Swapping side chains in a minibinder against a pyridoxamine 5'-phosphate oxidase domain protein

The target is a pyridoxamine 5'-phosphate oxidase N-terminal domain-containing protein from a Cloacimonadota bacterium.

Target sequence: MFENIKQEIFSQFKEMQTVFFATCDNERPYVRPMLLLYVNDKFLVATGTEDAKTPQLKINPNFEFCYFIEKDSGHGYIRGTGRVEFIQDIQIRKHFIDKFSYIRHYWQEPEDPSYILLQLHVDSFEYMRPGEQTSEKVQL

Starting binder sequence: SRRRPSRLLARYLIASRAADSDFDRYAILRATLTDVLSPFLGSDADEFVDRLSEKEQRELLRQLVERYGAEEFRAAFPRQ

This is the structural model for those sequences.
Amino acid sequence: MFENIKQEIFSQFKEMQTVFFATCDNERPYVRPMLLLYVNDKFLVATGTEDAKTPQLKINPNFEFCYFIEKDSGHGYIRGTGRVEFIQDIQIRKHFIDKFSYIRHYWQEPEDPSYILLQLHVDSFEYMRPGEQTSEKVQL
Amino acid sequence: SRRRPSRLLARYLIASRAADSDFDRYAILRATLTDVLSPFLGSDADEFVDRLSEKEQRELLRQLVERYGAEEFRAAFPRQ
Repeated sequence: MFENIKQEIFSQFKEMQTVFFATCDNERPYVRPMLLLYVNDKFLVATGTEDAKTPQLKINPNFEFCYFIEKDSGHGYIRGTGRVEFIQDIQIRKHFIDKFSYIRHYWQEPEDPSYILLQLHVDSFEYMRPGEQTSEKVQL
Repeated sequence: SRRRPSRLLARYLIASRAADSDFDRYAILRATLTDVLSPFLGSDADEFVDRLSEKEQRELLRQLVERYGAEEFRAAFPRQ
């Protein structure tokens, strides 16, 4: 039962989807839309160093994202909560440049200091199955 | 259907205004183009968009808005 709900949650993600991504500046929350990547069962975000969220995450790596789901069966959502990791590994950074042209259009070199690649380590989900009115919390 | 592409395009335009940076706006555009084109190109949509430059992707977005963004889109974005 437990593993079935986790498998269902992961099945809702495509390779690329827009989510709302929350960060903190001290005790003040900020949120904005971002493109969430889901590759090999890992969640990632690419962004630039001049972005206001980057210095926030360096000080406080906690995040939450909210992914709204729309199906014929109704509406649902997934909130993912956890901590970011700044990916420094050059081969991993190169892989995402090679795989995603929208990243490559802005950064061609994996060592580019303005190129930020974050892995999202999700600790828990809050999931409302499309068409239902209640949610479930799931620890990972 | 014509209403589904219009809704996706309208959501992109609203969401992009809230993004932190030009790159974040571009990332959202990239994913939106695939979603809008998927009913027509199926699994080829992602590769088709990937072959376009950023400038060509923005022009494609403009053309899609013109084609599918008639009444519903213009009502949502009166400065168009």

All structures and effects on binding described here are computer predictions, with no laboratory measurement behind them.

The first step puts leucine in place of Ala15, in the binder's first helix, where the alanine rests against the target's Pro33. The design is predicted to bind better. Leucine keeps the proline contact and also reaches the target's Phe20. The likely explanation is that a methyl group leaves part of this nonpolar patch uncovered and a longer hydrocarbon side chain fills it. This design becomes the parent sequence, the one on which further swaps are made and judged.

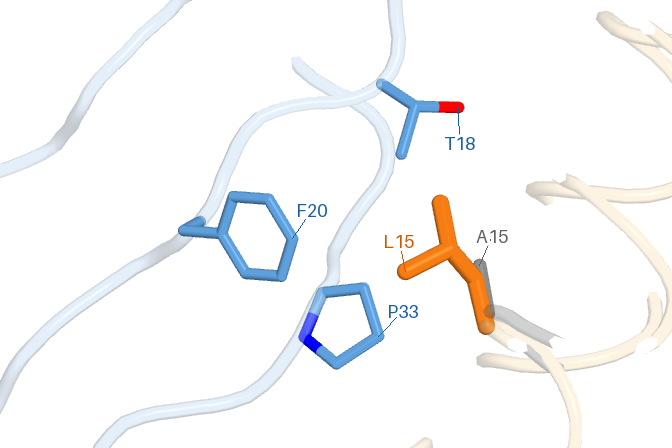
Leucine in place of Ala15 near the target's Thr18, Phe20 and Pro33, with the old side chain gray, the new one orange and target residues blue. Throughout, dashed lines are the polar contacts of just the one model drawn; only those that persist from model to model count as bonds in the text.

Next comes histidine in place of Arg30, a residue in the binder's second helix that lies against the target's Tyr102. Predicted affinity is lower, so Arg30 stays. Histidine still touches Tyr102, and elsewhere the binder's Asp46 is no longer close to the target's Glu15. Separating like charges should not hurt, so the contacts do not explain this result.

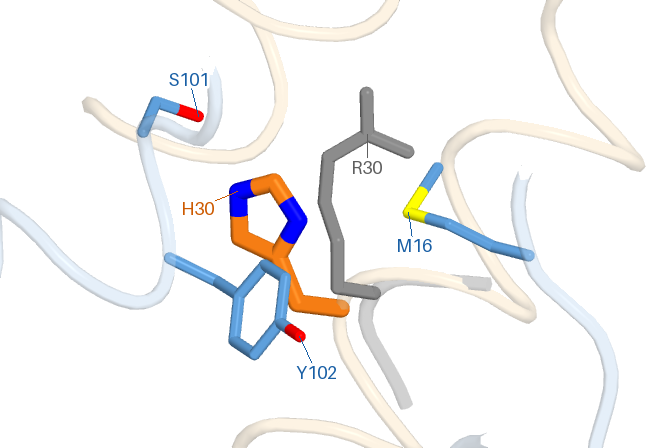
Histidine in place of Arg30, with the target's Met16, Ser101 and Tyr102.

In the same helix, glutamate goes in place of Ile28, which nestles against the target's Thr18, Pro33 and Met34. This is predicted to be very damaging and is discarded. Glutamate stays against Thr18 and forms a hydrogen bond with it, but loses Pro33 and Met34. A carboxylate is costly to pull out of water, and the new bond probably cannot repay both that cost and the lost hydrophobic contact.

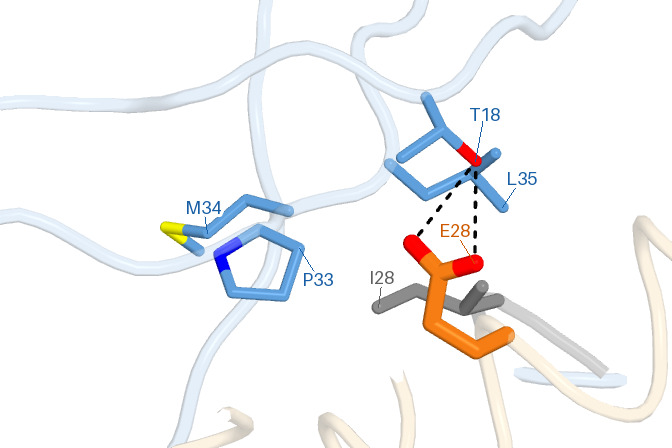
Glutamate in place of Ile28, with the target's Thr18, Pro33, Met34 and Leu35.

The following step tries tryptophan in place of Tyr26, also in the second helix. The tyrosine sits against the target's Tyr102, His105 and Tyr106 and hydrogen-bonds to His105. The variant is predicted to bind much worse, and the tyrosine is kept. Tryptophan only grazes Tyr106, the hydrogen bond is gone, and the binder's Phe23 loses touch with the target's Ile103. The larger ring, which lacks tyrosine's hydroxyl, seems unable to settle into this aromatic cluster and may disturb its neighbor too.

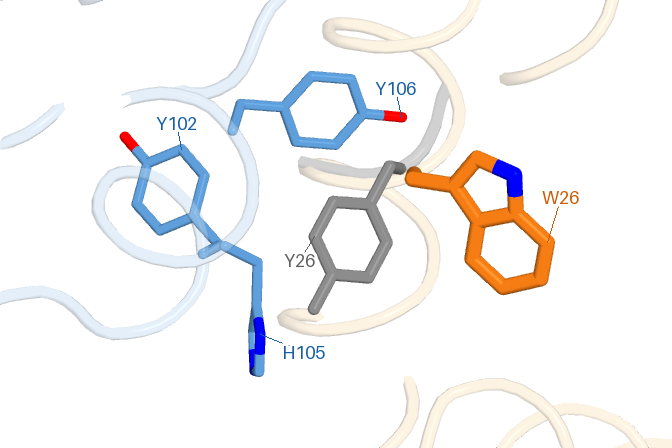
Tryptophan in place of Tyr26, with the target's Tyr102, His105 and Tyr106.

In the loop between the binder's first two helices, glutamate is tried in place of Asp20. The aspartate forms salt bridges with the target's Arg32 and Lys53 while lying against the similarly charged Asp51. The swap is predicted to be harmless but brings no gain, so the parent sequence stands. Glutamate preserves the salt bridges, remains near Asp51 and adds hydrogen bonds to the backbone of the target's Ala52 and Lys53. Nearby, the binder's Ser21 gains a hydrogen bond to Asp51, while its Asp24 loses one to the target's Thr47. The negative charge probably matters more here than the exact length.

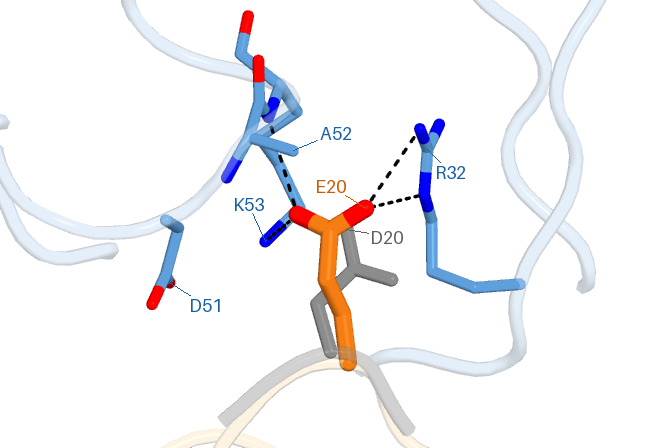
Glutamate in place of Asp20, with the target's Arg32, Asp51, Ala52 and Lys53.

Moving to the binder's third helix, leucine goes in place of Asp50, which hydrogen-bonds to the target's Ser101. Predicted affinity is far lower, and the swap is dropped. Leucine touches Ser101, but its side chain cannot hydrogen-bond. Other contacts shift as well: the binder's Arg30 and Asp46 now bond to Ser101, its Tyr12 meets the target's Thr18, and its Arg7 loses a salt bridge to the target's Glu70. Such scattered changes suggest that the aspartate helps set how the whole binder sits.

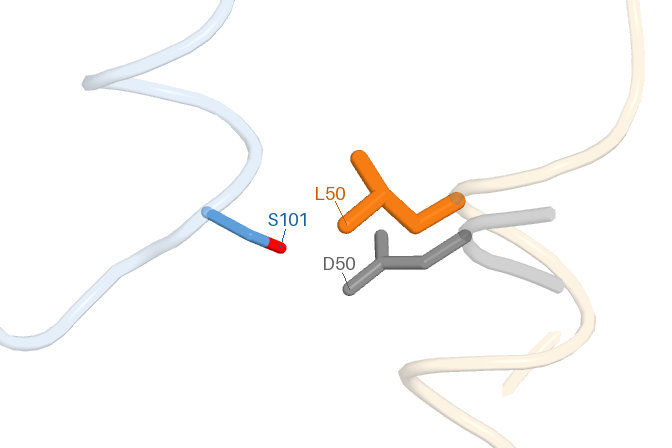
Leucine in place of Asp50 beside the target's Ser101, with the old binder overlaid on the new pose.

The next step places serine at the binder's Glu54, in the fourth helix, where glutamate leans on the target's Tyr106 and hydrogen-bonds to it. This is predicted to be harmful, so Glu54 remains. Serine loses Tyr106 and merely brushes the target's His105. It can form hydrogen bonds in principle, but it is probably too short to reach the tyrosine.

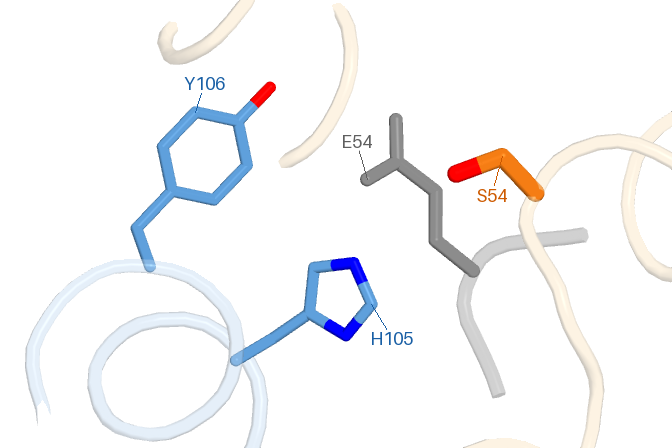
Serine in place of Glu54, with the target's His105 and Tyr106.

Then arginine is tried in place of Glu54, again replacing that contact with Tyr106. Predicted affinity is about the same, and the parent sequence is retained. Arginine also hydrogen-bonds to Tyr106, amid some reshuffling of polar contacts elsewhere, including a new bond from the binder's Asp22 to the same tyrosine. Since the charge can be reversed without apparent cost, a long polar side chain seems more important than its sign.

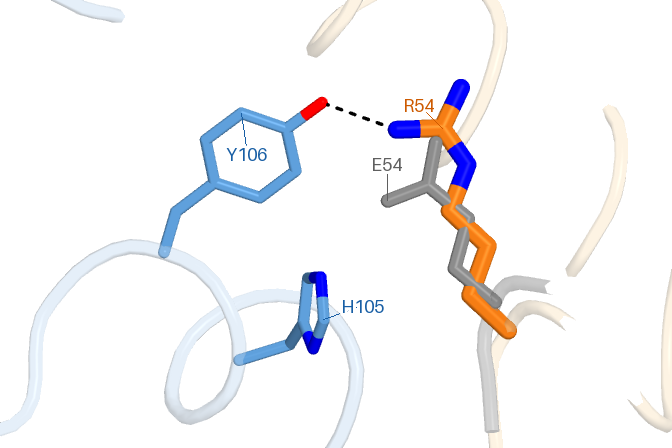
Arginine in place of Glu54, with the target's His105 and Tyr106.

Back in the first helix, glutamine goes in place of Ala18, which touches the target's Pro33. The swap is predicted to be tolerated, with no advantage, and is not carried forward. Glutamine touches the same proline and finds no new partner, so its extra atoms may simply point toward solvent.

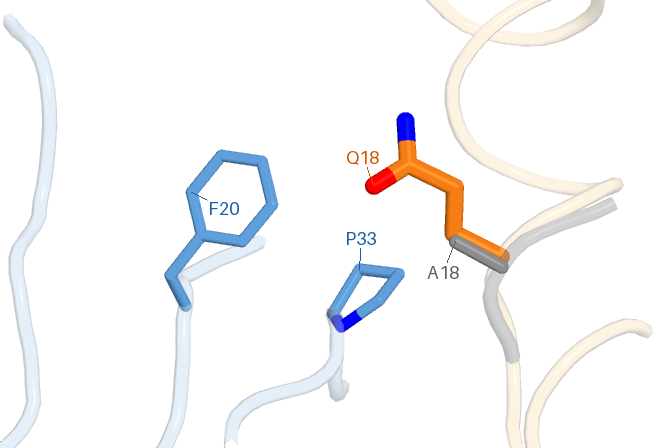
Glutamine in place of Ala18, with the target's Phe20 and Pro33.

Serine in place of Gln57 follows, at a spot in the binder's fourth helix that has no consistent contact with the target. This is predicted to be advantageous, and the design carrying both Leu15 and Ser57 becomes the parent sequence. Serine makes no lasting contact either. Elsewhere, the binder's Asp50 gains a hydrogen bond to the backbone of the target's Ser101, and its Tyr26 rests less closely against His105 while keeping the hydrogen bond. The smaller side chain may let the neighboring helices settle differently, but the contacts give no direct explanation.

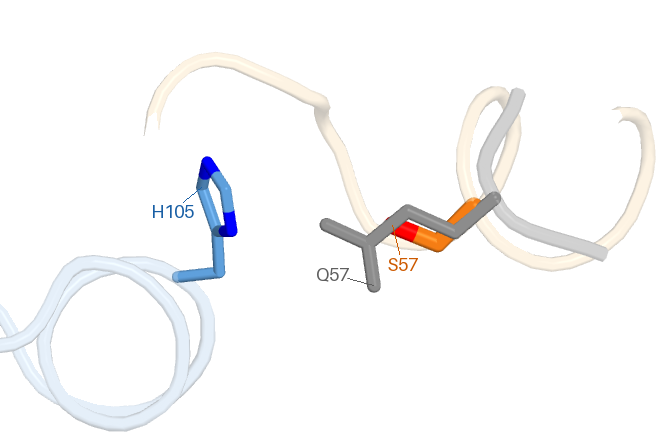
Serine in place of Gln57, with the target's His105.

On this new parent sequence, aspartate goes in place of Glu54, which still lies against the target's Tyr106 and bonds to it. The design is predicted to bind worse and is set aside. Aspartate keeps both kinds of contact, and the binder's Tyr26 closes in on His105 again, so no missing interaction accounts for the drop. Taken with serine and arginine, the result suggests that length matters: a shorter side chain may reach Tyr106 only with less favorable geometry.

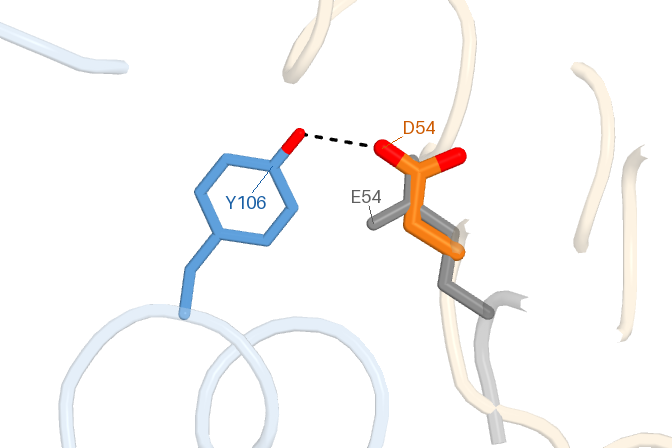
Aspartate in place of Glu54, with the target's Tyr106.

Glutamate in place of Asp20 is now tried with Ser57 present. The aspartate still pairs with the target's Arg32 and Lys53, close to Asp51. Predicted affinity is essentially unchanged, and Asp20 stays. As before, glutamate holds the salt bridges and adds backbone hydrogen bonds to Ala52 and Lys53, a reminder that additional hydrogen bonds need not make a better design.

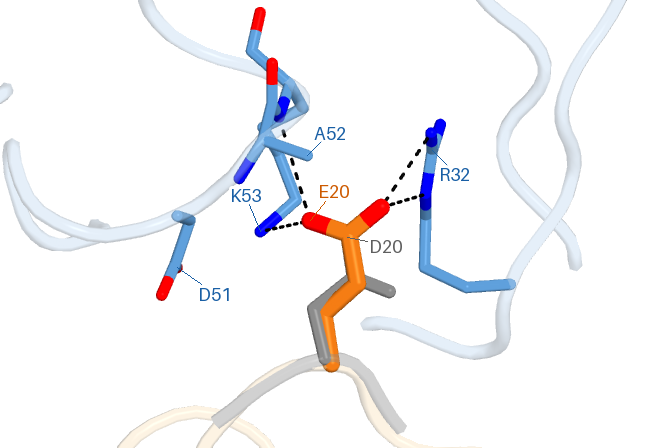
Glutamate in place of Asp20, with the target's Arg32, Asp51, Ala52 and Lys53.

Histidine in place of Arg30 is also revisited, with the arginine now touching the target's Met16 as well as Tyr102. This time the swap is predicted to be harmless, though without a gain it is not adopted. Histidine keeps both contacts. The binder's Ala31 picks up Met16 and the backbone of its Leu52 bonds to the target's His105, while Asp50 loses its backbone-mediated bonds to Ser101. These changes may offset one another, and the two histidine results suggest that the effect depends on the surrounding sequence.

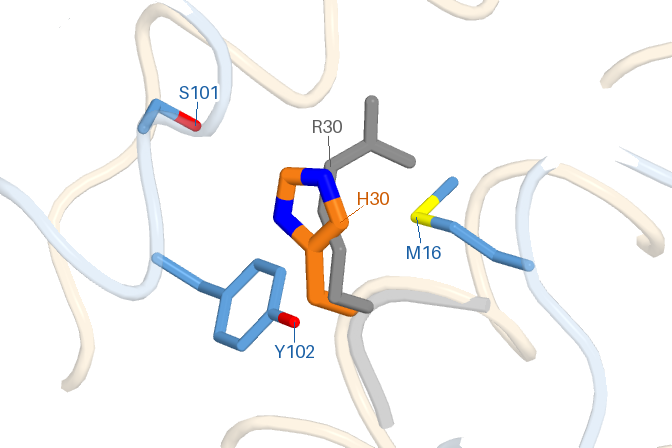
Histidine in place of Arg30, with the target's Met16, Ser101 and Tyr102.

Another step puts arginine in place of Glu54, the partner of the target's Tyr106, in the Ser57 background. The design is predicted to bind about equally well, so glutamate is kept. Arginine bonds to Tyr106 and lies against both it and His105, while the binder's Arg11 loses its salt bridge with the target's Glu70. This again fits a position that accepts a long polar side chain of either charge.

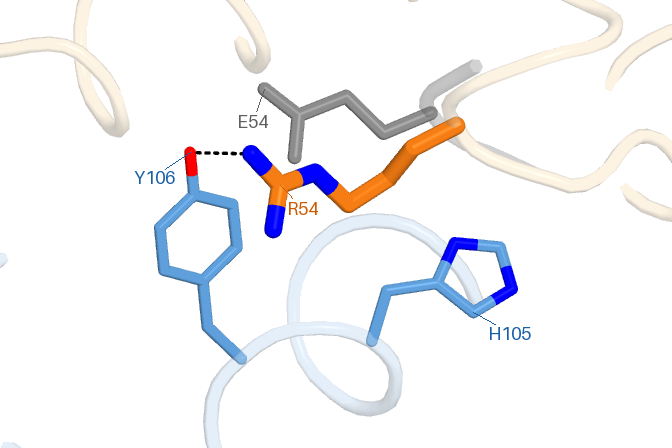
Arginine in place of Glu54, with the target's His105 and Tyr106.

Glutamine in place of Ala18, the small residue beside the target's Pro33, is likewise tested on this parent sequence. Predicted affinity hardly moves, and the alanine remains. Glutamine again touches only the proline, which suggests that alanine already supplies what this spot can use.

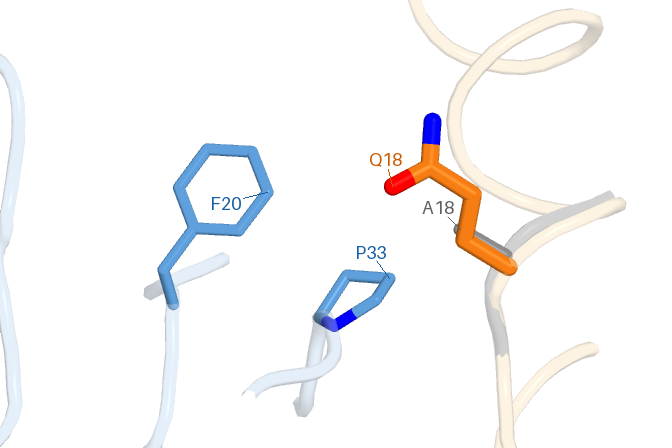
Glutamine in place of Ala18, with the target's Phe20 and Pro33.

In the binder's fifth helix, arginine goes in place of Ala76, which has no regular contact with the target. The swap is predicted to be neutral and is left out. Arginine finds no partner on the target either, probably because this position is too far from the interface.

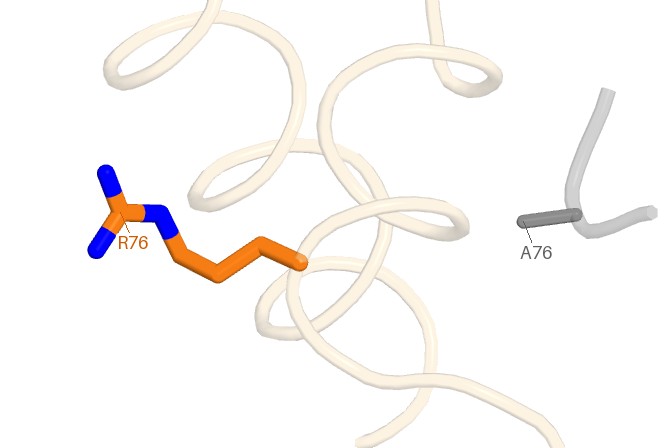
Arginine in place of Ala76, with the old binder overlaid on the new pose and no target residue near enough to draw.

The best design overall carries leucine in place of Ala15 and serine in place of Gln57. It is predicted to bind far better than the starting binder, and its interface is modelled with confidence.

Final binder sequence: SRRRPSRLLARYLILSRAADSDFDRYAILRATLTDVLSPFLGSDADEFVDRLSEKESRELLRQLVERYGAEEFRAAFPRQ

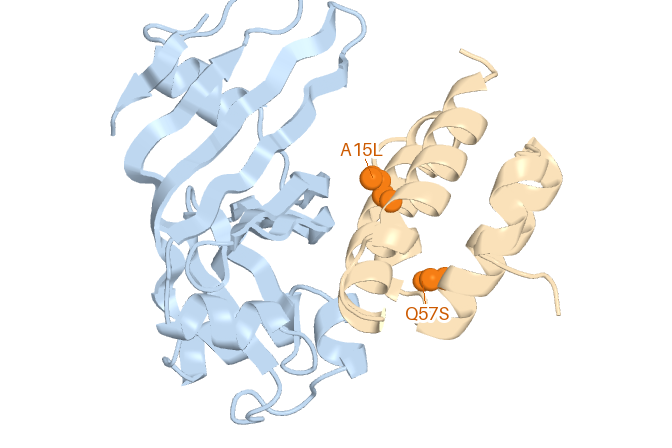
The final complex, with the target pale blue, the binder pale orange and the side chains that differ from the start as orange spheres.

For this target, the predictions favor a hydrophobic center supplied largely by the binder's second helix. Ile28 covers the target's Thr18, Pro33 and Met34, and Leu15 from the first helix extends the coverage to Phe20. Tyr26 fits against the target's Tyr102 and Tyr106 and bonds to His105. The binder's Phe23 and Ala27 also sit in this center, both touching Tyr102, although neither was varied.

Around that center, the predictions favor well-placed polar groups on the binder: an acid at position 20 facing the target's Arg32 and Lys53, aspartate at 50 bonding to Ser101, and a long polar side chain at 54 reaching Tyr106. Serine is preferred over glutamine at 57, apparently for indirect reasons, while arginine is the safer choice at 30 and the swaps at 18 and 76 make little difference. The predictions argue most strongly against an acid at 28, tryptophan at 26 and leucine at 50, and also against shortening the side chain at 54.